# A helical minibinder against azurin

The starting design was a 77-residue minibinder that laid its second and third helices across a largely hydrophobic surface of azurin, a bacterial copper protein.

Target sequence: MKILTIFLTVFFSYFPQVWAASCAVEINGSDSMMFDAKEINVGSECTDFALTLTHTGGLPVNIMGHNVVIVKEADFKSVVGAINMSHGVAEGYLSPESPVLAKTALIGGGETTSVTVDAGIFEKGQSYTFFCSFPGHYTMMKGSFSIN

Starting binder sequence: SLYEIIMKPAREILSILEEILEERPDDGGLKTFLKEFRYLISIAEANPDSEKILKAVLLYGQTYLAAVIEEIEEENQ

Predicted complex (target, then binder):
């Protein structure tokens, strides 16, 4: 009687996560009026980067709208001071005269938006701020942006 | 009710922020915030059974009031 013992070696494969692309930025905004990040860093090797915002909540854009807006840190106070409801949802309520470097669309719960940003408009060592431009959200929803 | 628990402090926050605006009438950020906050209070009043909307409106008011108070305290140092 020949007993054929098949030894199945289960190789536990740790596939390295290649999802950490330095030229792709993913950030979430919630019904708790929070981003899930305080810092955005983009590698200096990137010629451009994808900025993707997902709204993980369920509230509509006119109640809990979120976007990501990037400005020079020195311009932040004047940009948020010029926010006005009359500028409309399509503008993220931003003044058309504001020195905005990049922005996503303003979205509601369950939505995702993405923009491709020219990384060359940013300078290494310069301070930048990202924030949500829905009126008042910048008090909770802001952080630092840098090219490294 | 959850409505009464939430909307009483939300309206108190509105009243406080309106008083602050009277003392700071050139505060454009506060002016814009109050416009949106009044609108959201009206939305909450129209949706008294929506826990999600009620909580969002209170959070919105509380967060901005805290930021304004912090700014005033910083100015008084």
């Amino acid at each position: 009687m020949k007993i054929l013992t098949i030894f199945l070696t289960v190789f536990f494969s740790y596939f390295p996560q290649v999802w950490a692309a330095s030229c792709a930025v993913e950030i979430n905004g919630s019904d708790s009026m929070m981003f899930d990040a305080k810092e955005i860093n983009v590698g200096s090797e990137c010629t451009d980067f994808a900025l993707t915002l997902t709204h993980t909540g369920g509230l509509p854009v006119n109640i809990m709208g979120h976007n990501v807006v990037i400005v020079k840190e020195a311009d932040f106070k004047s940009v948020v001071g010029a926010i006005n409801m009359s500028h409309g949802v399509a503008e993220g309520y931003l003044s058309p005269e504001s020195p905005v470097l990049a922005k996503t669309a303003l979205i509601g719960g369950g939505e995702t938006t993405s923009v491709t940003v020219d990384a060359g408009i940013f300078e290494k060592g310069q301070s930048y701020t990202f924030f949500c431009s829905f009126p008042g959200h910048y008090t909770m929803m802001k952080g630092s942006f840098s090219i490294n | 009710s959850l409505y009464e628990i939430i909307m009483k402090p939300a309206r108190e926050i509105l009243s406080i922020l309106e008083e602050i605006l009277e003392e700071r009438p050139d505060d454009g950020g506060l002016k814009t915030f109050l416009k949106e906050f009044r609108y959201l209070i009206s939305i909450a009043e129209a949706n008294p059974d929506s826990e999600k909307i009620l909580k969002a409106v209170l959070l919105y008011g509380q967060t901005y009031l805290a930021a304004v108070i912090e700014e005033i305290e910083e100015e008084n140092q």

All the structures and binding changes described here were computed, not observed in experiments.

On the binder's helix 2, Thr32 hydrogen-bonded to the backbone of azurin's Ile83, and Tyr39 to its Asn62. Glu36 rested against the target's Met85 and Phe134, and Leu40 against its Ile63. On helix 3, Leu59 met azurin's Ser32, while Tyr60, Thr63, Tyr64 and Ala67 followed the target's stretch from Phe134 to Met140, with Thr63 also reaching its Met33. Each variant was made from, and compared with, the best design so far, the incumbent.

## The middle of helix 3 and the start of helix 2

Tyr60Leu replaced a binder tyrosine that lay against azurin's Phe134 and His137 and hydrogen-bonded to the backbone of Pro135. In the modelled complex, this was an affinity-enhancing mutation, and it was kept. The leucine settled against the target's Met33 and Gly136, while binder Phe33, Glu36 and Ile43 picked up azurin's Gly136, Pro135 and Ile63, respectively. The smaller side chain may have let helix 2 sit closer, repaying the lost hydrogen bond.

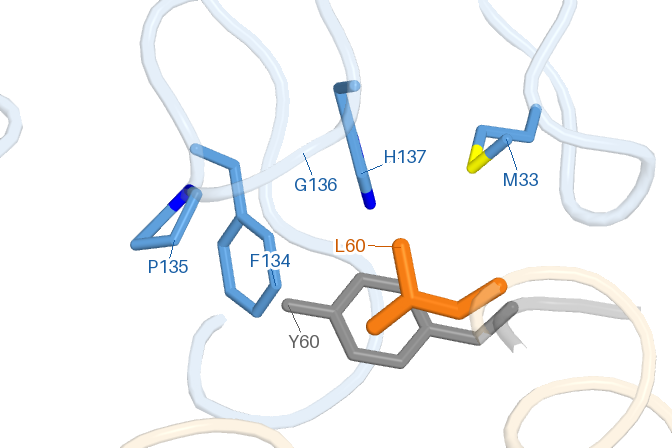
Tyr60Leu, with the old side chain gray, the new one orange, and azurin's Met33 and Phe134 to His137 blue. In every panel, a dashed line is a polar contact in that particular model; the text goes by what most predictions agree on, which may be fewer bonds.

Gly29Glu added a side chain where the binder had only grazed azurin's Gly81. The variant's predicted affinity rose above the incumbent's, and Glu29 was carried forward with Leu60. The glutamate lay against the target's Val80 and Tyr138 and hydrogen-bonded to that tyrosine, which probably anchored this end of helix 2.

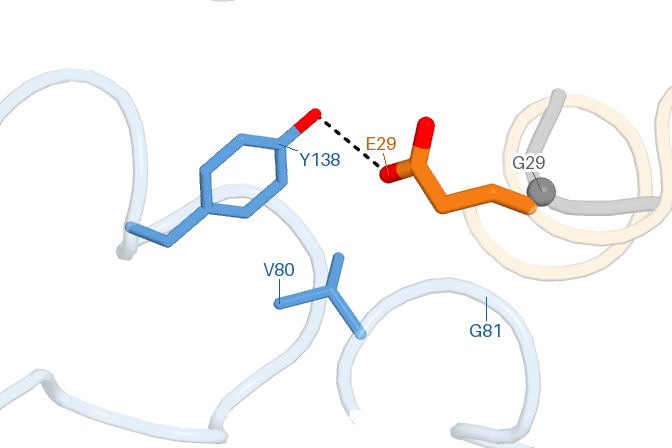
Gly29Glu beside azurin's Val80, Gly81 and Tyr138.

Glu29Leu exchanged that glutamate, with its packing and its bond to azurin's Tyr138, for a hydrocarbon side chain. With leucine in place, computed binding fell sharply. It only brushed the target's Val80 and Tyr138, and contacts shifted elsewhere: binder Leu60 lost azurin's Gly136, although Glu74 gained a salt bridge to the target's Lys77. Hydrophobicity apparently could not replace the polar anchor.

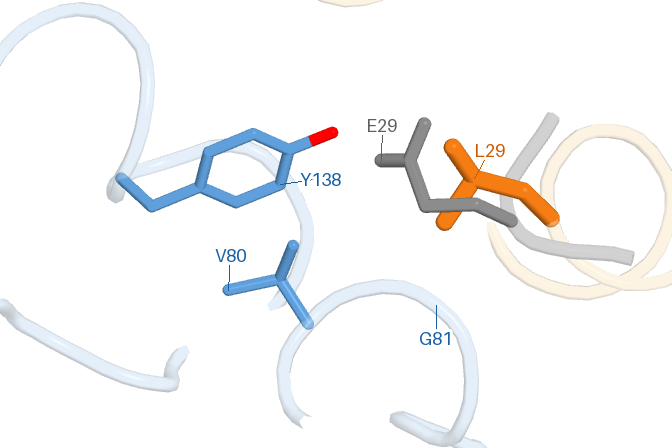
Glu29Leu beside azurin's Val80, Gly81 and Tyr138.

## Along the face of helix 3

Ala67Pro altered a binder residue that rested on azurin's Thr139. The mutation was predicted to weaken binding greatly, and no reliable bound arrangement emerged. Proline lacks the amide hydrogen needed for helical hydrogen bonding, so it probably distorted helix 3.

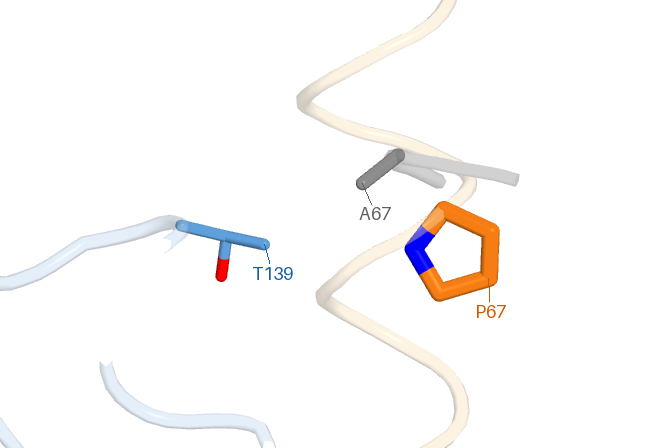
Ala67Pro with azurin's Thr139.

Leu59Tyr put an aromatic ring where the binder's leucine had met azurin's Ser32. For the complex, this was computed to be a strongly affinity-reducing change, and the binder could not be placed with confidence. The longer, more rigid side chain may not have fitted against that target loop.

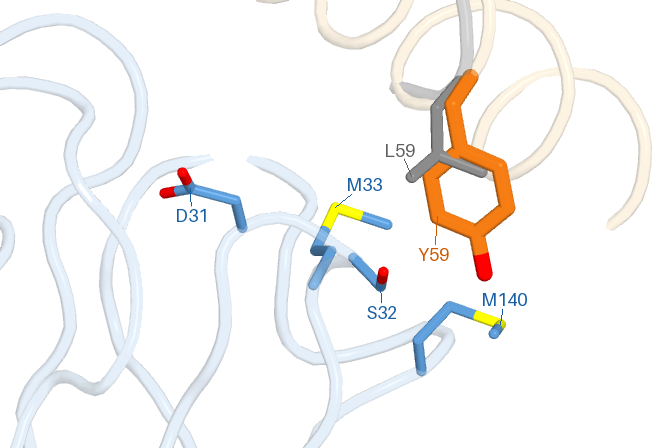
Leu59Tyr overlaid on the earlier pose, with azurin's Asp31, Ser32, Met33 and Met140.

## The middle of helix 2

Glu36Met removed a binder charge lying against azurin's Met85, Phe134 and Pro135. Predicted affinity climbed above the incumbent's, and this variant, retaining Leu60 and Glu29, took its place. Methionine kept those neighbours and added the target's Tyr93, while binder Lys52 came to rest on azurin's Leu59. A flexible, nonpolar chain probably suited this greasy patch better than a carboxylate, which is costly to strip of water.

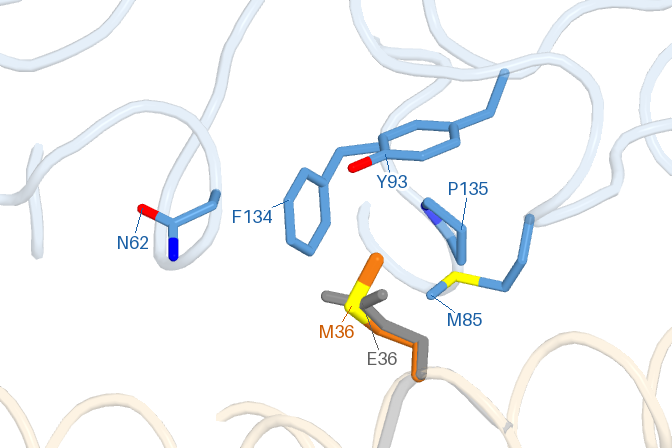
Glu36Met among azurin's Asn62, Met85, Tyr93, Phe134 and Pro135.

## The rim of the interface

Lys52Tyr changed the binder lysine that now touched azurin's Leu59. With tyrosine there, modelled binding stayed about level, and the incumbent stood. The ring only skimmed that leucine, suggesting that the lysine's contact had contributed little.

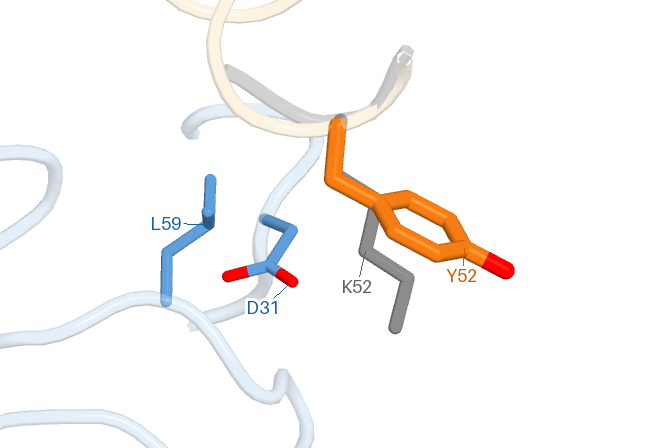
Lys52Tyr near azurin's Asp31 and Leu59.

Lys52Trp replaced the same lysine, next to the target's Leu59, with an indole. It markedly weakened predicted binding and left no trustworthy model of the complex. Since tyrosine had been tolerated, the broader ring system may have exceeded the available room, though there were no contacts to confirm this.

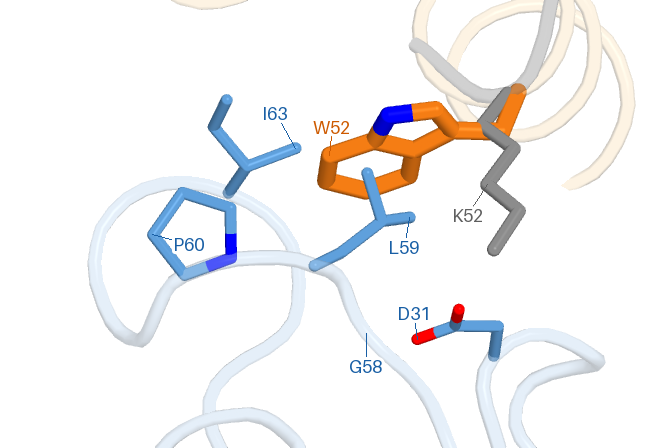
Lys52Trp overlaid on the earlier pose, with azurin's Asp31, Gly58, Leu59, Pro60 and Ile63.

Lys35Glu reversed the charge of a binder residue that scarcely reached azurin's Met85. The mutation was essentially affinity-neutral in the prediction and was not kept. Glutamate made the same glancing contact, so charge seemed to matter little here.

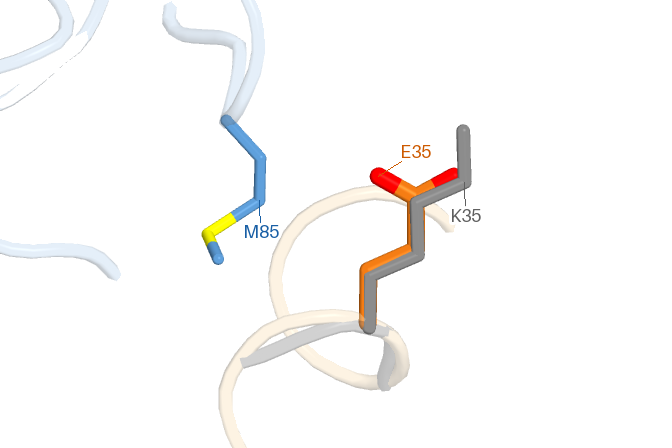
Lys35Glu near azurin's Met85.

Glu29Tyr substituted a phenol for the binder glutamate that touched azurin's Val80 and hydrogen-bonded to Tyr138. The variant's expected affinity remained close to the incumbent's, and glutamate stayed. Tyrosine lay against the target's Val80, Ile83 and Tyr138 and hydrogen-bonded to the backbone of Gly136, which binder Tyr64 no longer touched. Its hydroxyl plausibly supplied an alternative polar anchor.

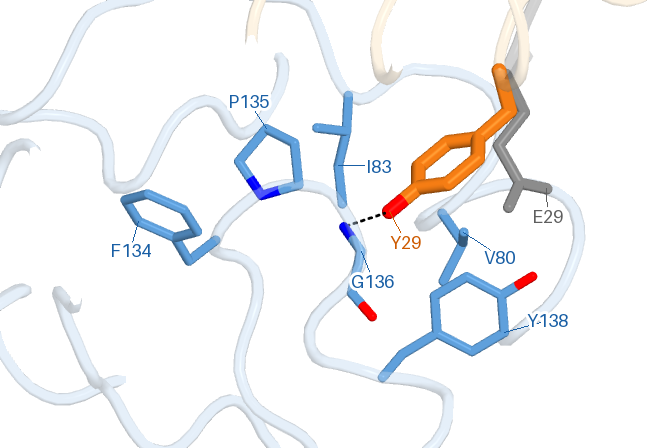
Glu29Tyr with azurin's Val80, Ile83, Gly136 and Tyr138.

## Helix 3 and the supporting helix 1

Thr63Val swapped a hydroxyl for a methyl on a binder residue lying against azurin's Met33 and Met140. With valine in place, computed binding held about steady, and threonine was retained. The similarly shaped valine touched the same methionines, so shape probably counted for more than polarity.

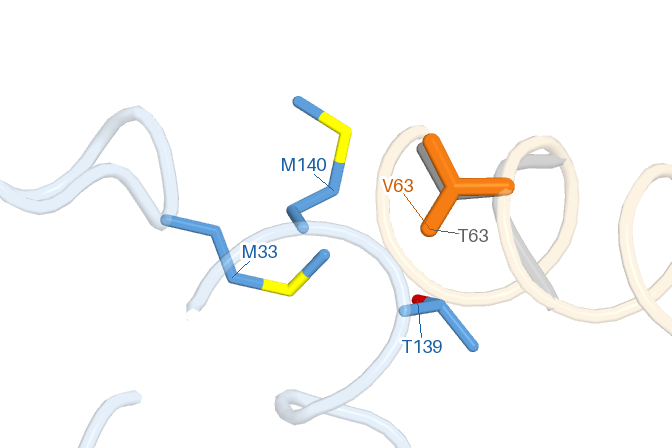
Thr63Val with azurin's Met33, Thr139 and Met140.

Pro9Lys removed a proline from the binder's helix 1, where it had no persistent contact with azurin. This left predicted binding essentially unchanged and was not adopted. Lysine did not engage the target either, and any effect on the helix apparently did not reach the interface.

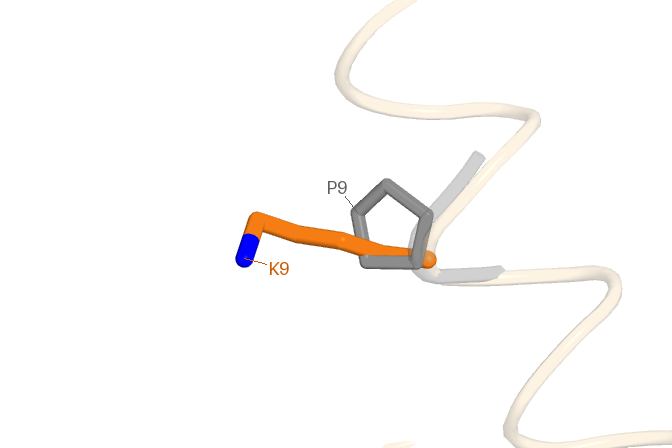
Pro9Lys, with no azurin residue close enough to be drawn.

Lys52His placed an imidazole where the binder's lysine leaned on azurin's Leu59. In the computed complex, the change was roughly neutral for affinity, so lysine remained. Histidine hydrogen-bonded to the target's Asp31 and touched Gly58 and Leu59. At the rim, such a bond may merely have replaced one with water.

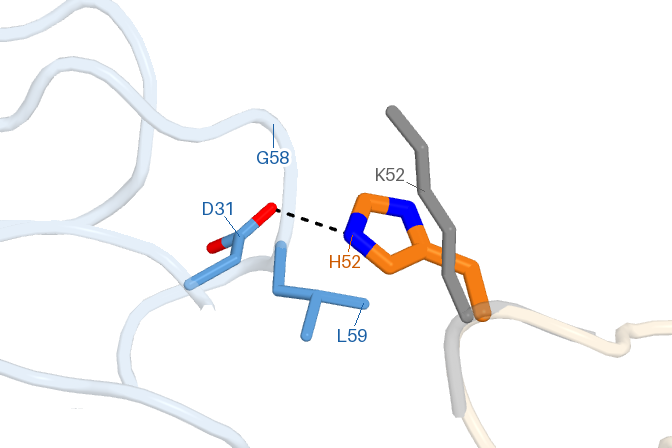
Lys52His beside azurin's Asp31, Gly58 and Leu59.

Ala56Tyr enlarged a binder residue that had only brushed azurin's Leu59 and Met64. Its predicted affinity stayed about level with that of the incumbent, which was retained. The tyrosine reached the target's Met33, Ile63 and Met64 and hydrogen-bonded to His137 and the Ile63 backbone, while binder Lys52 gained a salt bridge to azurin's Asp31. However, binder Leu40, Ile53 and Leu59 parted from the target's Phe134, Ile63 and Ser32, respectively, so gains and losses may have cancelled.

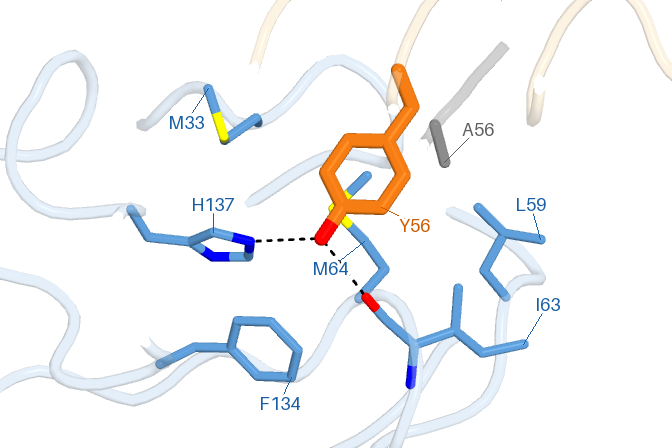
Ala56Tyr among azurin's Met33, Leu59, Ile63, Met64, Phe134 and His137.

## The contact face of helix 2

Met36Leu introduced a branched side chain where the binder's methionine nestled against azurin's Met85, Tyr93, Phe134 and Pro135. With leucine there, modelled binding dropped steeply. The new residue had no lasting contact with the target, and binder Leu40 and Lys52 lost azurin's Phe134 and Leu59, respectively. The patch seemed to need the reach of an unbranched chain, which both glutamate and methionine had offered.

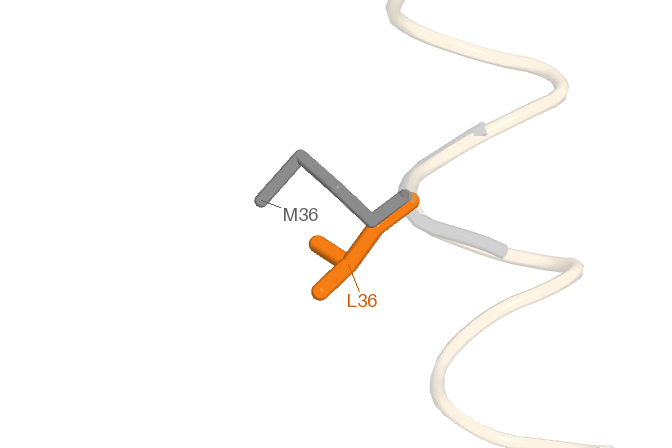
Met36Leu with the old binder overlaid on the new pose and no azurin residue close enough to be drawn.

Glu29Phe set a plain aromatic ring in place of the binder glutamate that engaged azurin's Val80 and Tyr138. The mutation severely weakened computed binding. Phenylalanine touched the target's Val80, Gly81 and Tyr138 but made no hydrogen bond, and among other shifts, binder Thr32 and Leu40 lost azurin's Asn84 and Phe134, respectively. The contrast with tyrosine, which differs only by a hydroxyl, strengthened the case for a polar anchor.

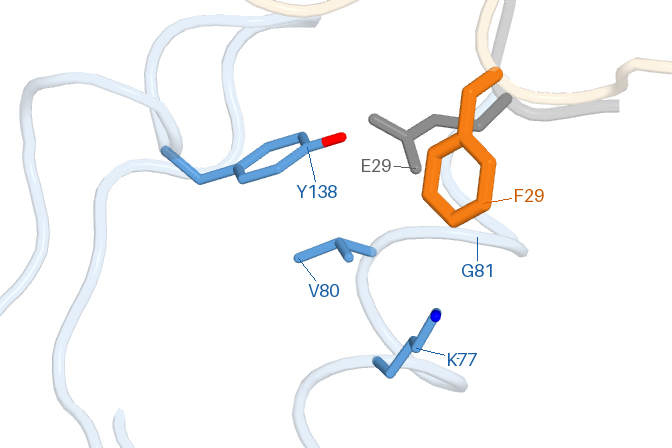
Glu29Phe with azurin's Lys77, Val80, Gly81 and Tyr138.

Met36Ile brought a branch next to the binder's backbone, replacing the methionine that reached azurin's Met85, Tyr93, Phe134 and Pro135. This was predicted to be a heavily affinity-reducing mutation, with no dependable placement on the target. Like leucine, isoleucine was probably too short and too wide for the site.

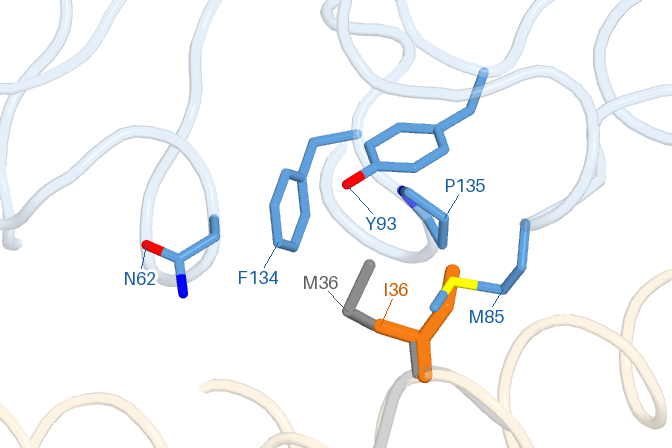
Met36Ile overlaid on the earlier pose, with azurin's Asn62, Met85, Tyr93, Phe134 and Pro135.

Glu29Lys reversed the charge of the binder residue that rested on azurin's Val80 and bonded to Tyr138. The variant's predicted affinity sank far below the incumbent's, and its bound position was uncertain. Lysine's charged amine cannot accept a hydrogen bond as the oxygens of glutamate and tyrosine can, and the target's nearby Lys77 may also have repelled it.

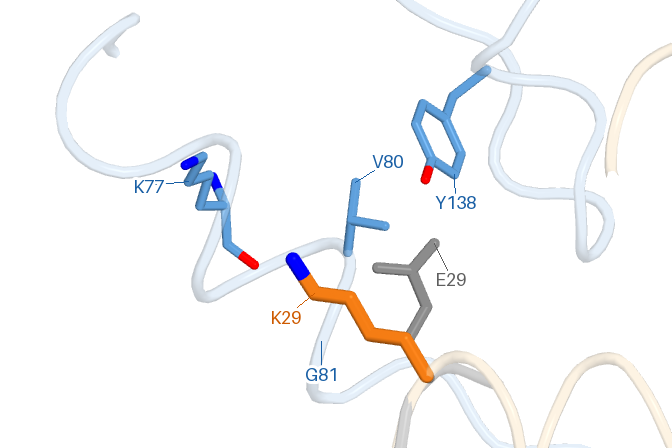
Glu29Lys overlaid on the earlier pose, with azurin's Lys77, Val80, Gly81 and Tyr138.

## The interface as a whole

The best design combined Tyr60Leu, Gly29Glu and Glu36Met. It was predicted to bind far better than the starting design, and its interface was modelled with confidence.

Final binder sequence: SLYEIIMKPAREILSILEEILEERPDDGELKTFLKMFRYLISIAEANPDSEKILKAVLLLGQTYLAAVIEEIEEENQ

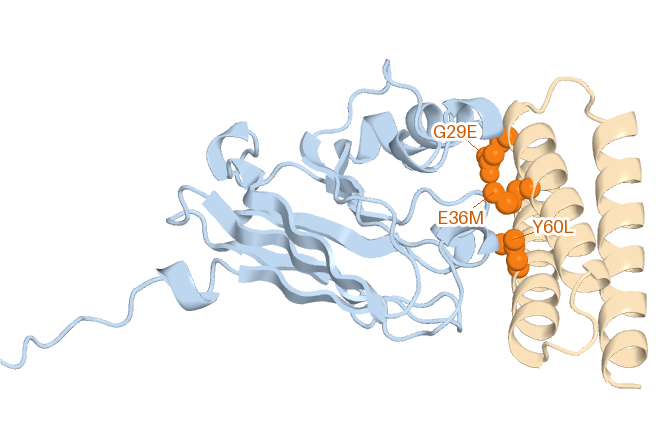
The final complex, with azurin pale blue, the binder pale orange, and the side chains from Gly29Glu, Glu36Met and Tyr60Leu as orange spheres.

The predictions favored a close-fitting nonpolar centre flanked by hydrogen bonds. At binder position 36, that meant a long, unbranched methionine reaching azurin's Met85, Tyr93, Phe134 and Pro135. At position 60, leucine near the target's Gly136 was preferred to the bulkier tyrosine. Position 29 did best with a hydrogen-bonding oxygen, from glutamate to azurin's Tyr138 or, about equally, from tyrosine to its Gly136 backbone.

Binder Thr32 and Tyr39 kept their hydrogen bonds to azurin's Ile83 and Asn62, and Leu40, Ile43 and Ile53 covered its Ile63, although none of these was varied. Binder positions 9, 35, 56 and 63 tolerated the mutations tried, but even added contacts brought no clear predicted gain.

The binder residues that the predictions disfavored were leucine or isoleucine at 36; leucine, phenylalanine or lysine at 29; tryptophan at 52, where tyrosine and histidine were acceptable; tyrosine at 59; and proline at 67. Even on this greasy surface, they favored hydrophobic side chains only where the shape fitted and the polar anchor at position 29 was preserved.